Antibody variants against Peptidase M23

The antibody Fv described here covers a patch of strands and loops on Peptidase M23 from an unclassified Streptomyces. The patch includes strand aspartates, a nearby leucine, a loop with a phenylalanine followed by serines and glycine, and a basic helix near the N-terminus. All structures and changes in binding come from computation, not experiment.

Target sequence: MNRLMRHSVTALAAAAFAVGGLAGTAQAAPAAPSGGDPTLTDVYIWATGVNLRQHPTRNSNVLAVRSTYWLDAVCQKRGEYVHDPAVGGNSWWTAVQEFSGSDIAWVNNLYLRGGEKIAGVPDC

Starting design: VH: QVQLVQSGAEVKKPGASVKVSCKASGYTFTGHNLHWVRQAPGQGLEWMGYILTFYNAVKYNEKFRGKATMTSDTSASTAYMELSSLRSDDTAVYYCARGRQHDNALDYWGQGTTVTVSS VL: DIVMTQSPSTLSASVGDRVTITCKASQDIEDMLAWYQQKPGKAPKLLISDATSLASGVPSRFSGSGSGTEFTLTISSLQPDDFATYFCQQTYATGGTFGQGTKLEIK

In silico complex, binder last:
């Protein structure tokens, strides 16, 4: 059974803007090197009330809501462009895993520490 | 019916390697993560890491990073854990366990694989 | 790491008794706690997820409660099949730490 159901937190942008200067400065995260370590990378949600979604779009179910929280990142890819007037915009989404569950969720990179495209997270 | 069947018991000398398998059936293999948990004789349970079967990516307990290598073969619905440079304190039962969907628990466990390391 | 501490380490009880096992987390883990039963020579079996949710096929005499840092597993009327070792596990953060176990023995 899903632990968290169906509250879209459209005010997640009203969360404290902890990393204001992310201004779309995409740092090109390299694709995972061939033969590289498949170990998952830690990523950090800096904001409050951030939706973890079923697909890389706000037009998908919210699987969890997390605030100021570390996650295991699997990969990142382009999805729905998200604009948040207080924070900026981003089309990159990261697939994340909470520790012991099996559900993969998607978080827009706007709410993750590490710029437009997060270094150390491979492309899907 | 969900089932995880592990490879048989192993007796190894110090310095050797062992590869334990965990074959899954009765569910979509890539829909669930697989965890590895060890239990030394007379001791409690210790989490070793999980493999994200859909992406073939791994999160290790840092204690076992470099000791354990976790992989999977999605076409065979099988996860593997290789232990290298075995020592006598690697003697334990090693379990694979399936992560649930939608909540955070390990709902099905393999029968365990006993690895004994002795000179 | 989040440390999980179970009490008691060993519990002696008789068939029909109500027993309670406690698990304490070193930090707030919300309700993200699981309980497992393990019999000698067998793999653990999931009893409860998310502190209170009874797993499929588990008898209703088992119940879980708690949130935050303190959690309990209760067996309302102990049956012969219930003599086993019980483990809690935090499922909140990386590490997935297990408690040290509580051995439930026949008196």
């Amino acid at each position: 059974m899903n632990r968290l159901m169906r509250h879209s937190v459209t005010a997640l942008a009203a969360a404290a803007f902890a990393v204001g200067g992310l201004a779309g400065t995409a740092q090109a995260a390299p694709a995972a090197p061939s033969g590289g370590d498949p170990t998952l990378t830690d990523v950090y949600i800096w904001a409050t009330g951030v939706n973890l979604r079923q697909h890389p779009t706000r037009n998908s179910n919210v699987l969890a809501v997390r605030s100021t929280y570390w996650l295991d990142a699997v990969c990142q890819k382009r999805g729905e462009y998200v604009h948040d007037p207080a924070v900026g915009g981003n089309s990159w989404w990261t697939a994340v895993q909470e520790f012991s569950g099996s559900d993969i969720a998607w978080v827009n990179n706007l709410y993750l520490r590490g710029g437009e495209k997060i270094a150390g997270v491979p492309d899907c | 019916q969900v089932q995880l069947v592990q490879s048989g018991a192993e007796v190894k000398k110090p310095g050797a390697s062992v590869k334990v398998s965990c074959k899954a059936s009765g569910y979509t293999f890539t829909g669930h993560n697989l965890h590895w948990v060890r239990q030394a004789p007379g001791q409690g349970l210790e989490w070793m890491g999980y493999i994200l079967t859909f992406y073939n990516a791994v999160k290790y307990n840092e204690k076992f990073r470099g000791k354990a290598t976790m992989t999977s073969d999605t076409s065979a619905s099988t996860a593997y854990m290789e232990l290298s440079s075995l020592r006598s304190d690697d003697t334990a039962v090693y379990y694979c366990a399936r992560g649930r969907q939608h909540d955070n628990a390990l709902d099905y466990w393999g029968q365990g694989t006993t690895v004994t390391v002795s000179s | 790491d989040i440390v999980m501490t179970q009490s008691p380490s060993t519990l002696s009880a008789s068939v029909g008794d109500r027993v309670t096992i406690t698990c304490k987390a070193s930090q707030d883990i919300e309700d993200m706690l699981a309980w497992y039963q393990q019999k000698p020579g067998k793999a653990p079996k999931l009893l409860i997820s998310d502190a209170t949710s009874l797993a499929s096929g588990v008898p209703s005499r088992f119940s879980g409660s708690g949130s935050g840092t303190e959690f309990t597993l209760t067996i309302s009327s102990l049956q012969p099949d219930d003599f086993a070792t019980y483990f809690c596990q935090q499922t909140y953060a990386t590490g997935g730490t297990f408690g040290q176990g509580t051995k439930l023995e026949i008196k």

Antibody residues carry VH or VL, and numbering is sequential along each chain.

What happens with VL T91S, at a CDR-L3 threonine that just grazes target F99 and S100?

Prediction: Computed binding goes down, and the starting design remains the current lead. The variant cannot be placed reliably, so its contacts are unknown. Serine keeps the hydroxyl but lacks the methyl, which may help fill the space beside the target loop.

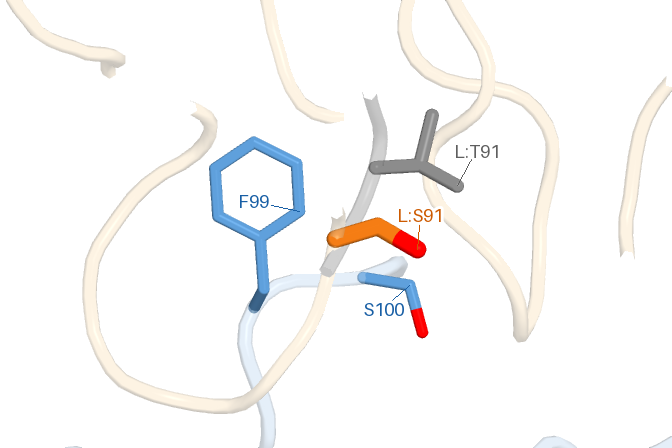
VL T91S beside target F99 and S100, with the old side chain gray, the new one orange and target residues blue. These views use one predicted model apiece and draw its polar contacts as dashes; the text counts only contacts that most of the models share.

How do VH H35Y and Y50L fare together, when the CDR-H1 histidine rests on target S100 and the CDR-H2 tyrosine lies against target L40, Q97 and F99 while hydrogen bonding to D72?

Prediction: The variant is a poorer predicted binder and is dropped. Its pose is uncertain. Leucine cannot make the hydrogen bond, and tyrosine at VH 35 may crowd the loop, but either edit could be responsible.

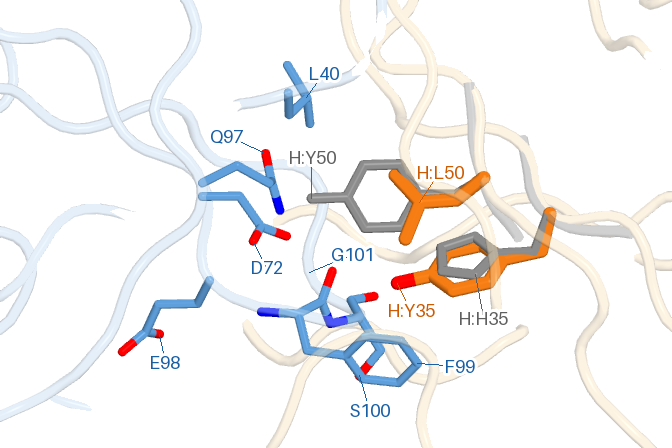
VH H35Y and Y50L laid onto the earlier pose, with target L40, D72, Q97, F99 and S100.

What does VH G99S do at a CDR-H3 glycine whose backbone hydrogen bonds to target S102?

Prediction: The predicted effect is negative, so glycine stays. No dependable pose emerges. There may be little room for a side chain, or the loop may need a backbone shape that glycine adopts most easily.

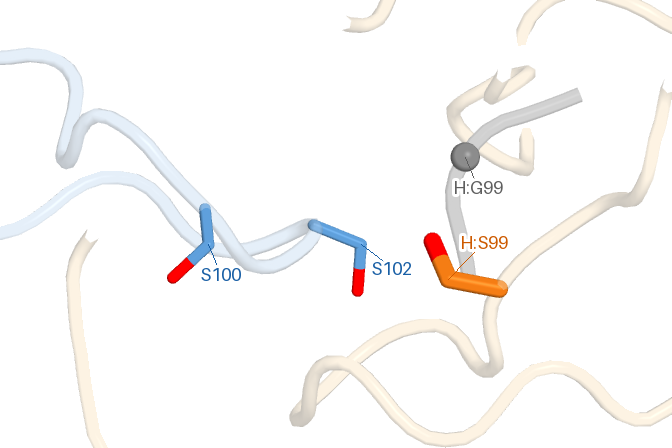
VH G99S with target S100 and S102.

What follows from VH F54R, at a CDR-H2 phenylalanine with no consistent target contact?

Prediction: Computed binding goes up, and this variant becomes the current lead. The arginine has no consistent contact either, but VH Y55 now lies against target A29 and P30, and VH A57 against target P33. The benefit may be indirect, through how CDR-H2 sits, or reflect attraction to the acidic patch.

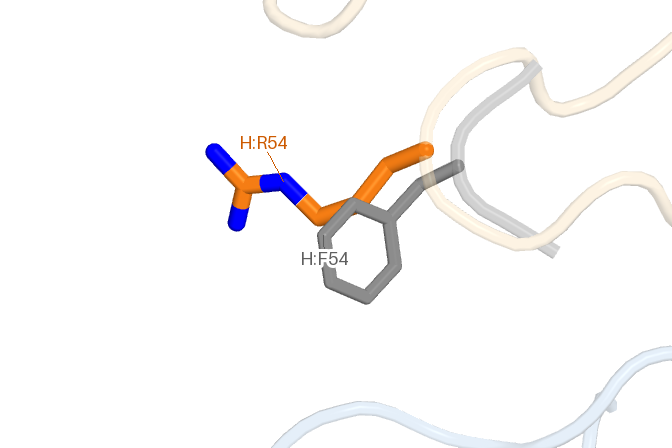
VH F54R, with no target residue close enough to be drawn.

What about VH K59W, where the CDR-H2 lysine forms salt bridges with target D42 and D72 and leans on L40 and D72?

Prediction: By the model, the variant is far less likely to bind, and it is set aside. Its placement is unresolved. Tryptophan probably suits this site badly because it puts a bulky, neutral ring where the aspartates had a positive partner.

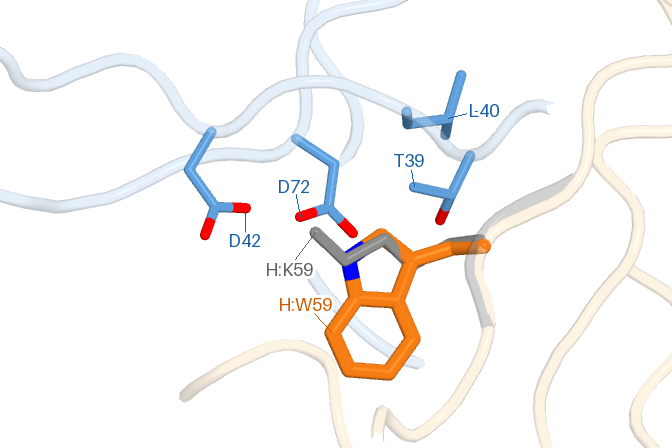
VH K59W laid onto the earlier pose, with target T39, L40, D42 and D72.

What comes of pairing VH N104T with VL M32F, when the CDR-H3 asparagine touches target S100 and hydrogen bonds to it through its backbone, and the CDR-L1 methionine lies along target R3?

Prediction: The predicted effect is strongly negative, and neither edit is kept. There is no trustworthy pose. Branched threonine could distort CDR-H3, or rigid phenylalanine could fit the arginine less well than flexible methionine; this pairing cannot separate the two.

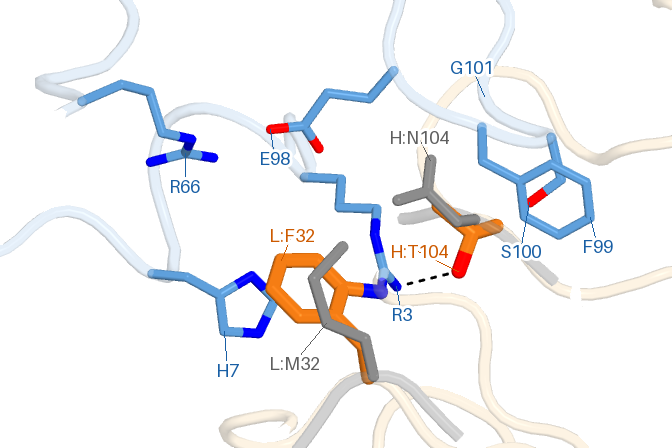
VH N104T and VL M32F with target R3, R66, E98, F99 and S100.

How does VL Y92L fare, at a CDR-L3 tyrosine that sits against target Y69 and hydrogen bonds to it through its backbone?

Prediction: It is a poorer predicted binder, so the current lead stands. Leucine only brushes target R66, Y69 and F99, and the CDR-H2 contacts with target A29, P30 and P33 disappear. A broad aromatic ring probably meets target Y69 better than a shorter, branched side chain.

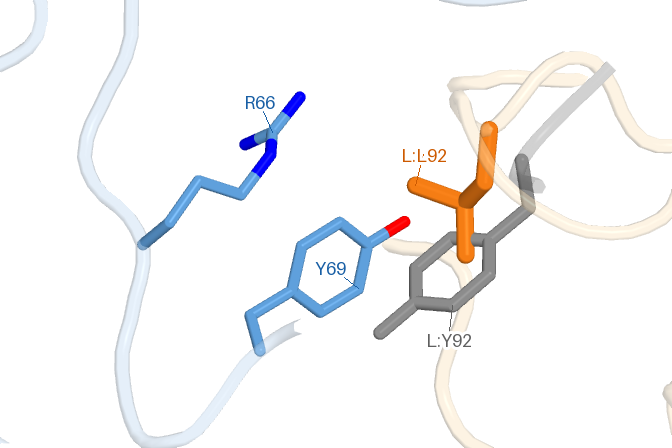
VL Y92L with target R66 and Y69.

What does VH N104D alone do at the asparagine that rests on target S100 and forms a backbone hydrogen bond with it?

Prediction: Computed binding goes down sharply, and asparagine is retained. New contacts cannot be assigned with confidence. Aspartate has nearly the same shape, which suggests that the trouble is its negative charge near target E98 or the loss of the amide's hydrogen bond donor. Threonine also lacks that amide.

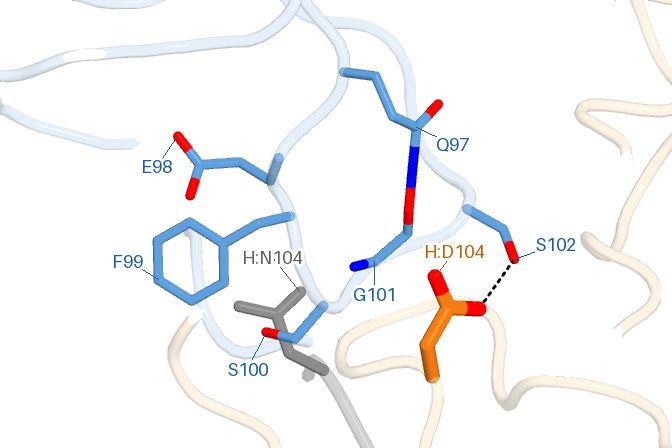
VH N104D with target Q97 through S102.

What happens with VL D50I, at a CDR-L2 aspartate in only light contact with target R3 and R6?

Prediction: The variant is a much poorer predicted binder and is discarded. It has no reliable pose. Opposite charges attract without close packing, so the aspartate may complement these arginines in a way that hydrophobic isoleucine cannot.

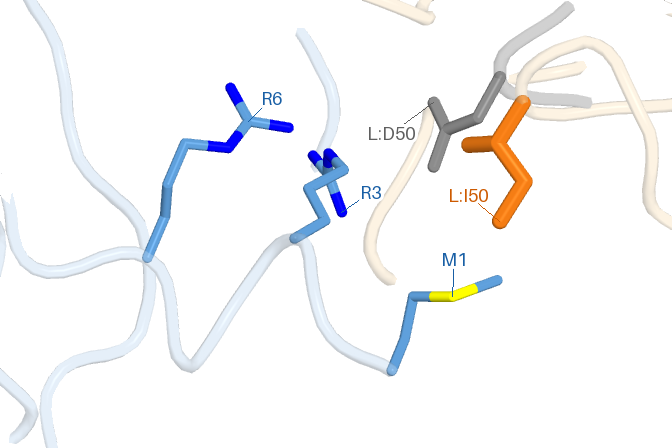
VL D50I with target M1, R3 and R6.

How do VH N33T and VL G95S act together, when the CDR-H1 asparagine hydrogen bonds to the backbone of target G101 and the CDR-L3 glycine grazes target F99?

Prediction: The predicted effect is positive, and both edits enter the current lead. VH T33 sits against target Q97, while VL S95 still only grazes target F99. VH H35 gains a hydrogen bond to the backbone of target F99, VH L106 packs against that residue, and VH R65 hydrogen bonds to target T39. VH L52 loses target L40, and VH Y55 loses target A29 and P30. A closer fit around the phenylalanine may explain the gain, though neither edit can be credited alone.

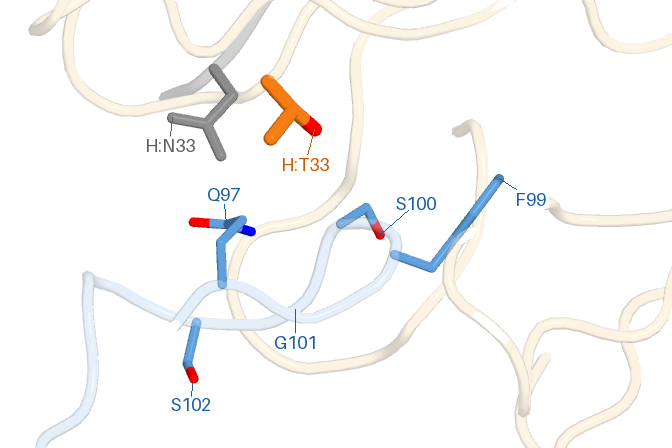
VH N33T with target Q97, F99, S100, G101 and S102.

What about VH K59H, at the lysine that bridges target D42 and D72 and lies against D72?

Prediction: Computed binding goes down steeply, so lysine stays. The variant cannot be positioned with confidence. Histidine is shorter and mostly uncharged at neutral pH; together with the tryptophan result, this suggests a need for both reach and positive charge.

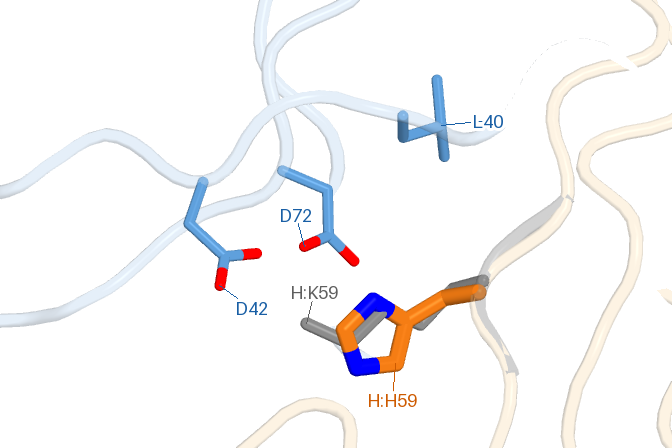
VH K59H laid onto the earlier pose, with target L40, D42 and D72.

What follows from VL A93T, at a CDR-L3 alanine that only brushes target F99?

Prediction: The variant is more likely to bind, by the model, and becomes the current lead. Threonine makes the same marginal contact. VH V58 loses its backbone hydrogen bond with target P38, VH R65 its bond to target T39, and VL M32 its packing against target R66. These contacts do not explain the gain.

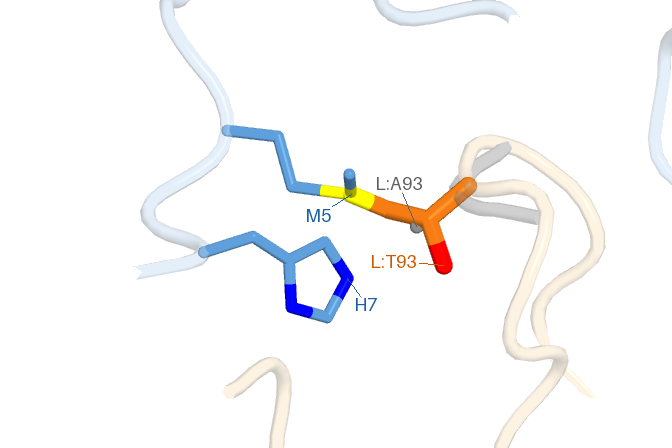
VL A93T, with the old binder laid onto the new pose and target M5 and H7 drawn.

What do VH G99H and L106I do in CDR-H3, where the glycine now lightly touches target S100 and the leucine presses against target F99?

Prediction: The pair gives a far poorer predicted binder and is dropped. The pose shifts, and neither new residue holds a target contact. VH T33 loses target Q97 and VH H35 loses target F99, although VH L52 regains target L40 and VH V58 its bond with target P38. Crowding at VH 99 would agree with the serine result, but isoleucine's different branching may also contribute.

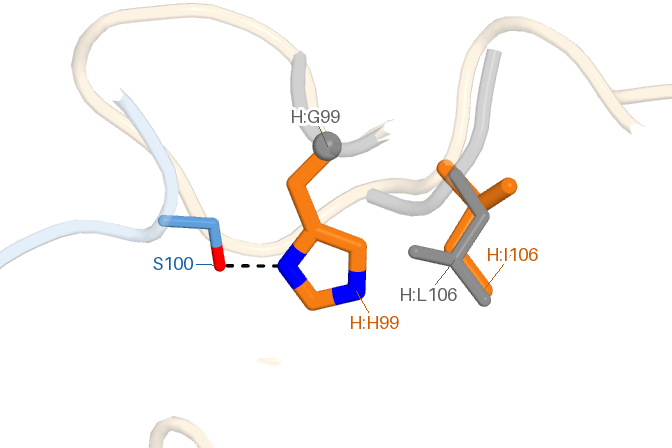
VH G99H and L106I, with the old binder laid onto the new pose and target S100 drawn.

What comes of VH T33N with VH R100T, when the threonine rests on target Q97 and the CDR-H3 arginine hydrogen bonds to target S100 through its backbone?

Prediction: Computed binding goes up, and both edits pass into the current lead. The restored VH N33 hydrogen bonds to the backbone of target F99 and touches target S100. VH T100 keeps the backbone bond, adds a side-chain hydrogen bond to target S100 and pairs backbones with target G101, while VH A57 loses target L40. Short polar side chains seem to suit this loop, though each edit's share is unknown.

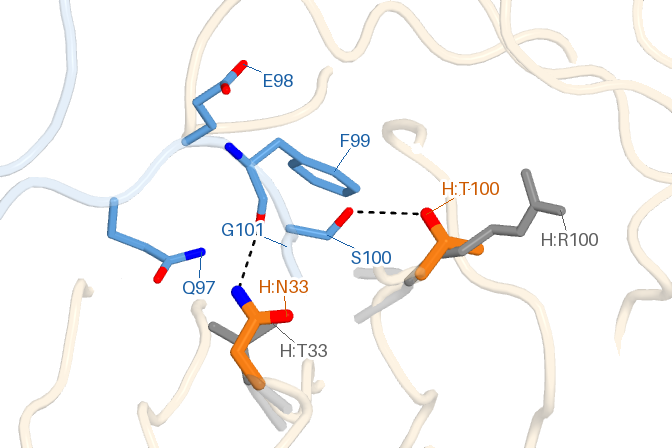
VH T33N and R100T with target Q97 through G101.

How do VH Y50W and VL S53D fare, when the tyrosine lies against target L40 and Q97 and hydrogen bonds to D72, and the CDR-L2 serine grazes target M1?

Prediction: The predicted effect is strongly negative, leaving the current lead unchanged. Tryptophan touches target L40, D72 and Q97 without the hydrogen bond, VH K59 loses its packing against target L40, and VL D53 still only grazes target M1. Loss of the tyrosine hydroxyl is a plausible cause, shared with VH Y50L, but neither variant isolates it.

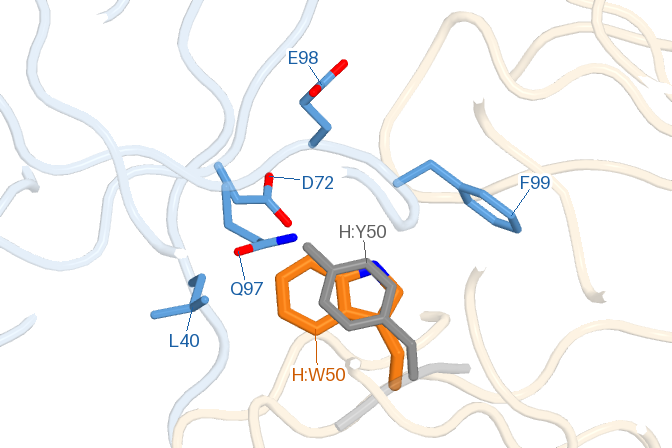
VH Y50W with target L40, D72, Q97, E98 and F99.

The best design overall carries VH F54R and R100T with VL A93T and G95S, and has its original asparagine at VH 33. It is a far better predicted binder than the start, with a confidently modelled interface.

Final design: VH: QVQLVQSGAEVKKPGASVKVSCKASGYTFTGHNLHWVRQAPGQGLEWMGYILTRYNAVKYNEKFRGKATMTSDTSASTAYMELSSLRSDDTAVYYCARGTQHDNALDYWGQGTTVTVSS VL: DIVMTQSPSTLSASVGDRVTITCKASQDIEDMLAWYQQKPGKAPKLLISDATSLASGVPSRFSGSGSGTEFTLTISSLQPDDFATYFCQQTYTTSGTFGQGTKLEIK

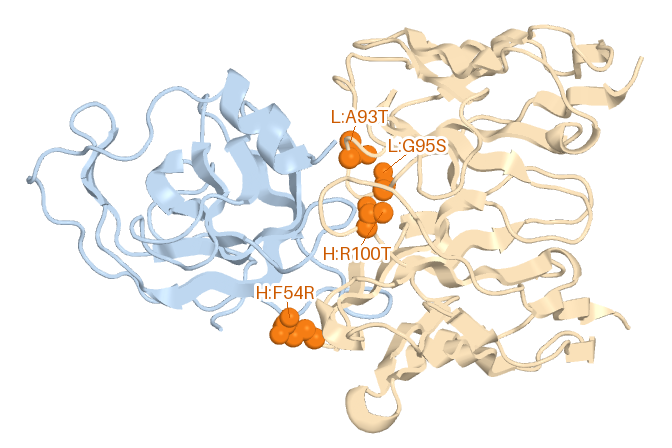
The whole final complex, with the target pale blue, the binder pale orange and side chains that differ from the start as orange spheres.

What does this target want from a binder? At target D42 and D72, the predictions favor the long, positive VH K59, with VH Y50 alongside to hydrogen bond to D72 and cover L40. Charges also match elsewhere in the final model: VH R54 forms a salt bridge with target D103, and VL E30 and D31 pair with the helix arginines. Aspartate is favored over isoleucine at VL 50, and tyrosine over leucine at VL 92, against target Y69.

Around the target loop, the predictions favor a snug pocket with a polar rim. VH H35, W47 and L106 and VL Q89, T91 and T94 surround target F99, while the short polar VH N33, T100 and N104 hydrogen bond to the loop. The predictions argue against adding a side chain at VH 99, putting a negative charge at VH 104, trimming VL T91 or replacing VH K59 with a neutral ring.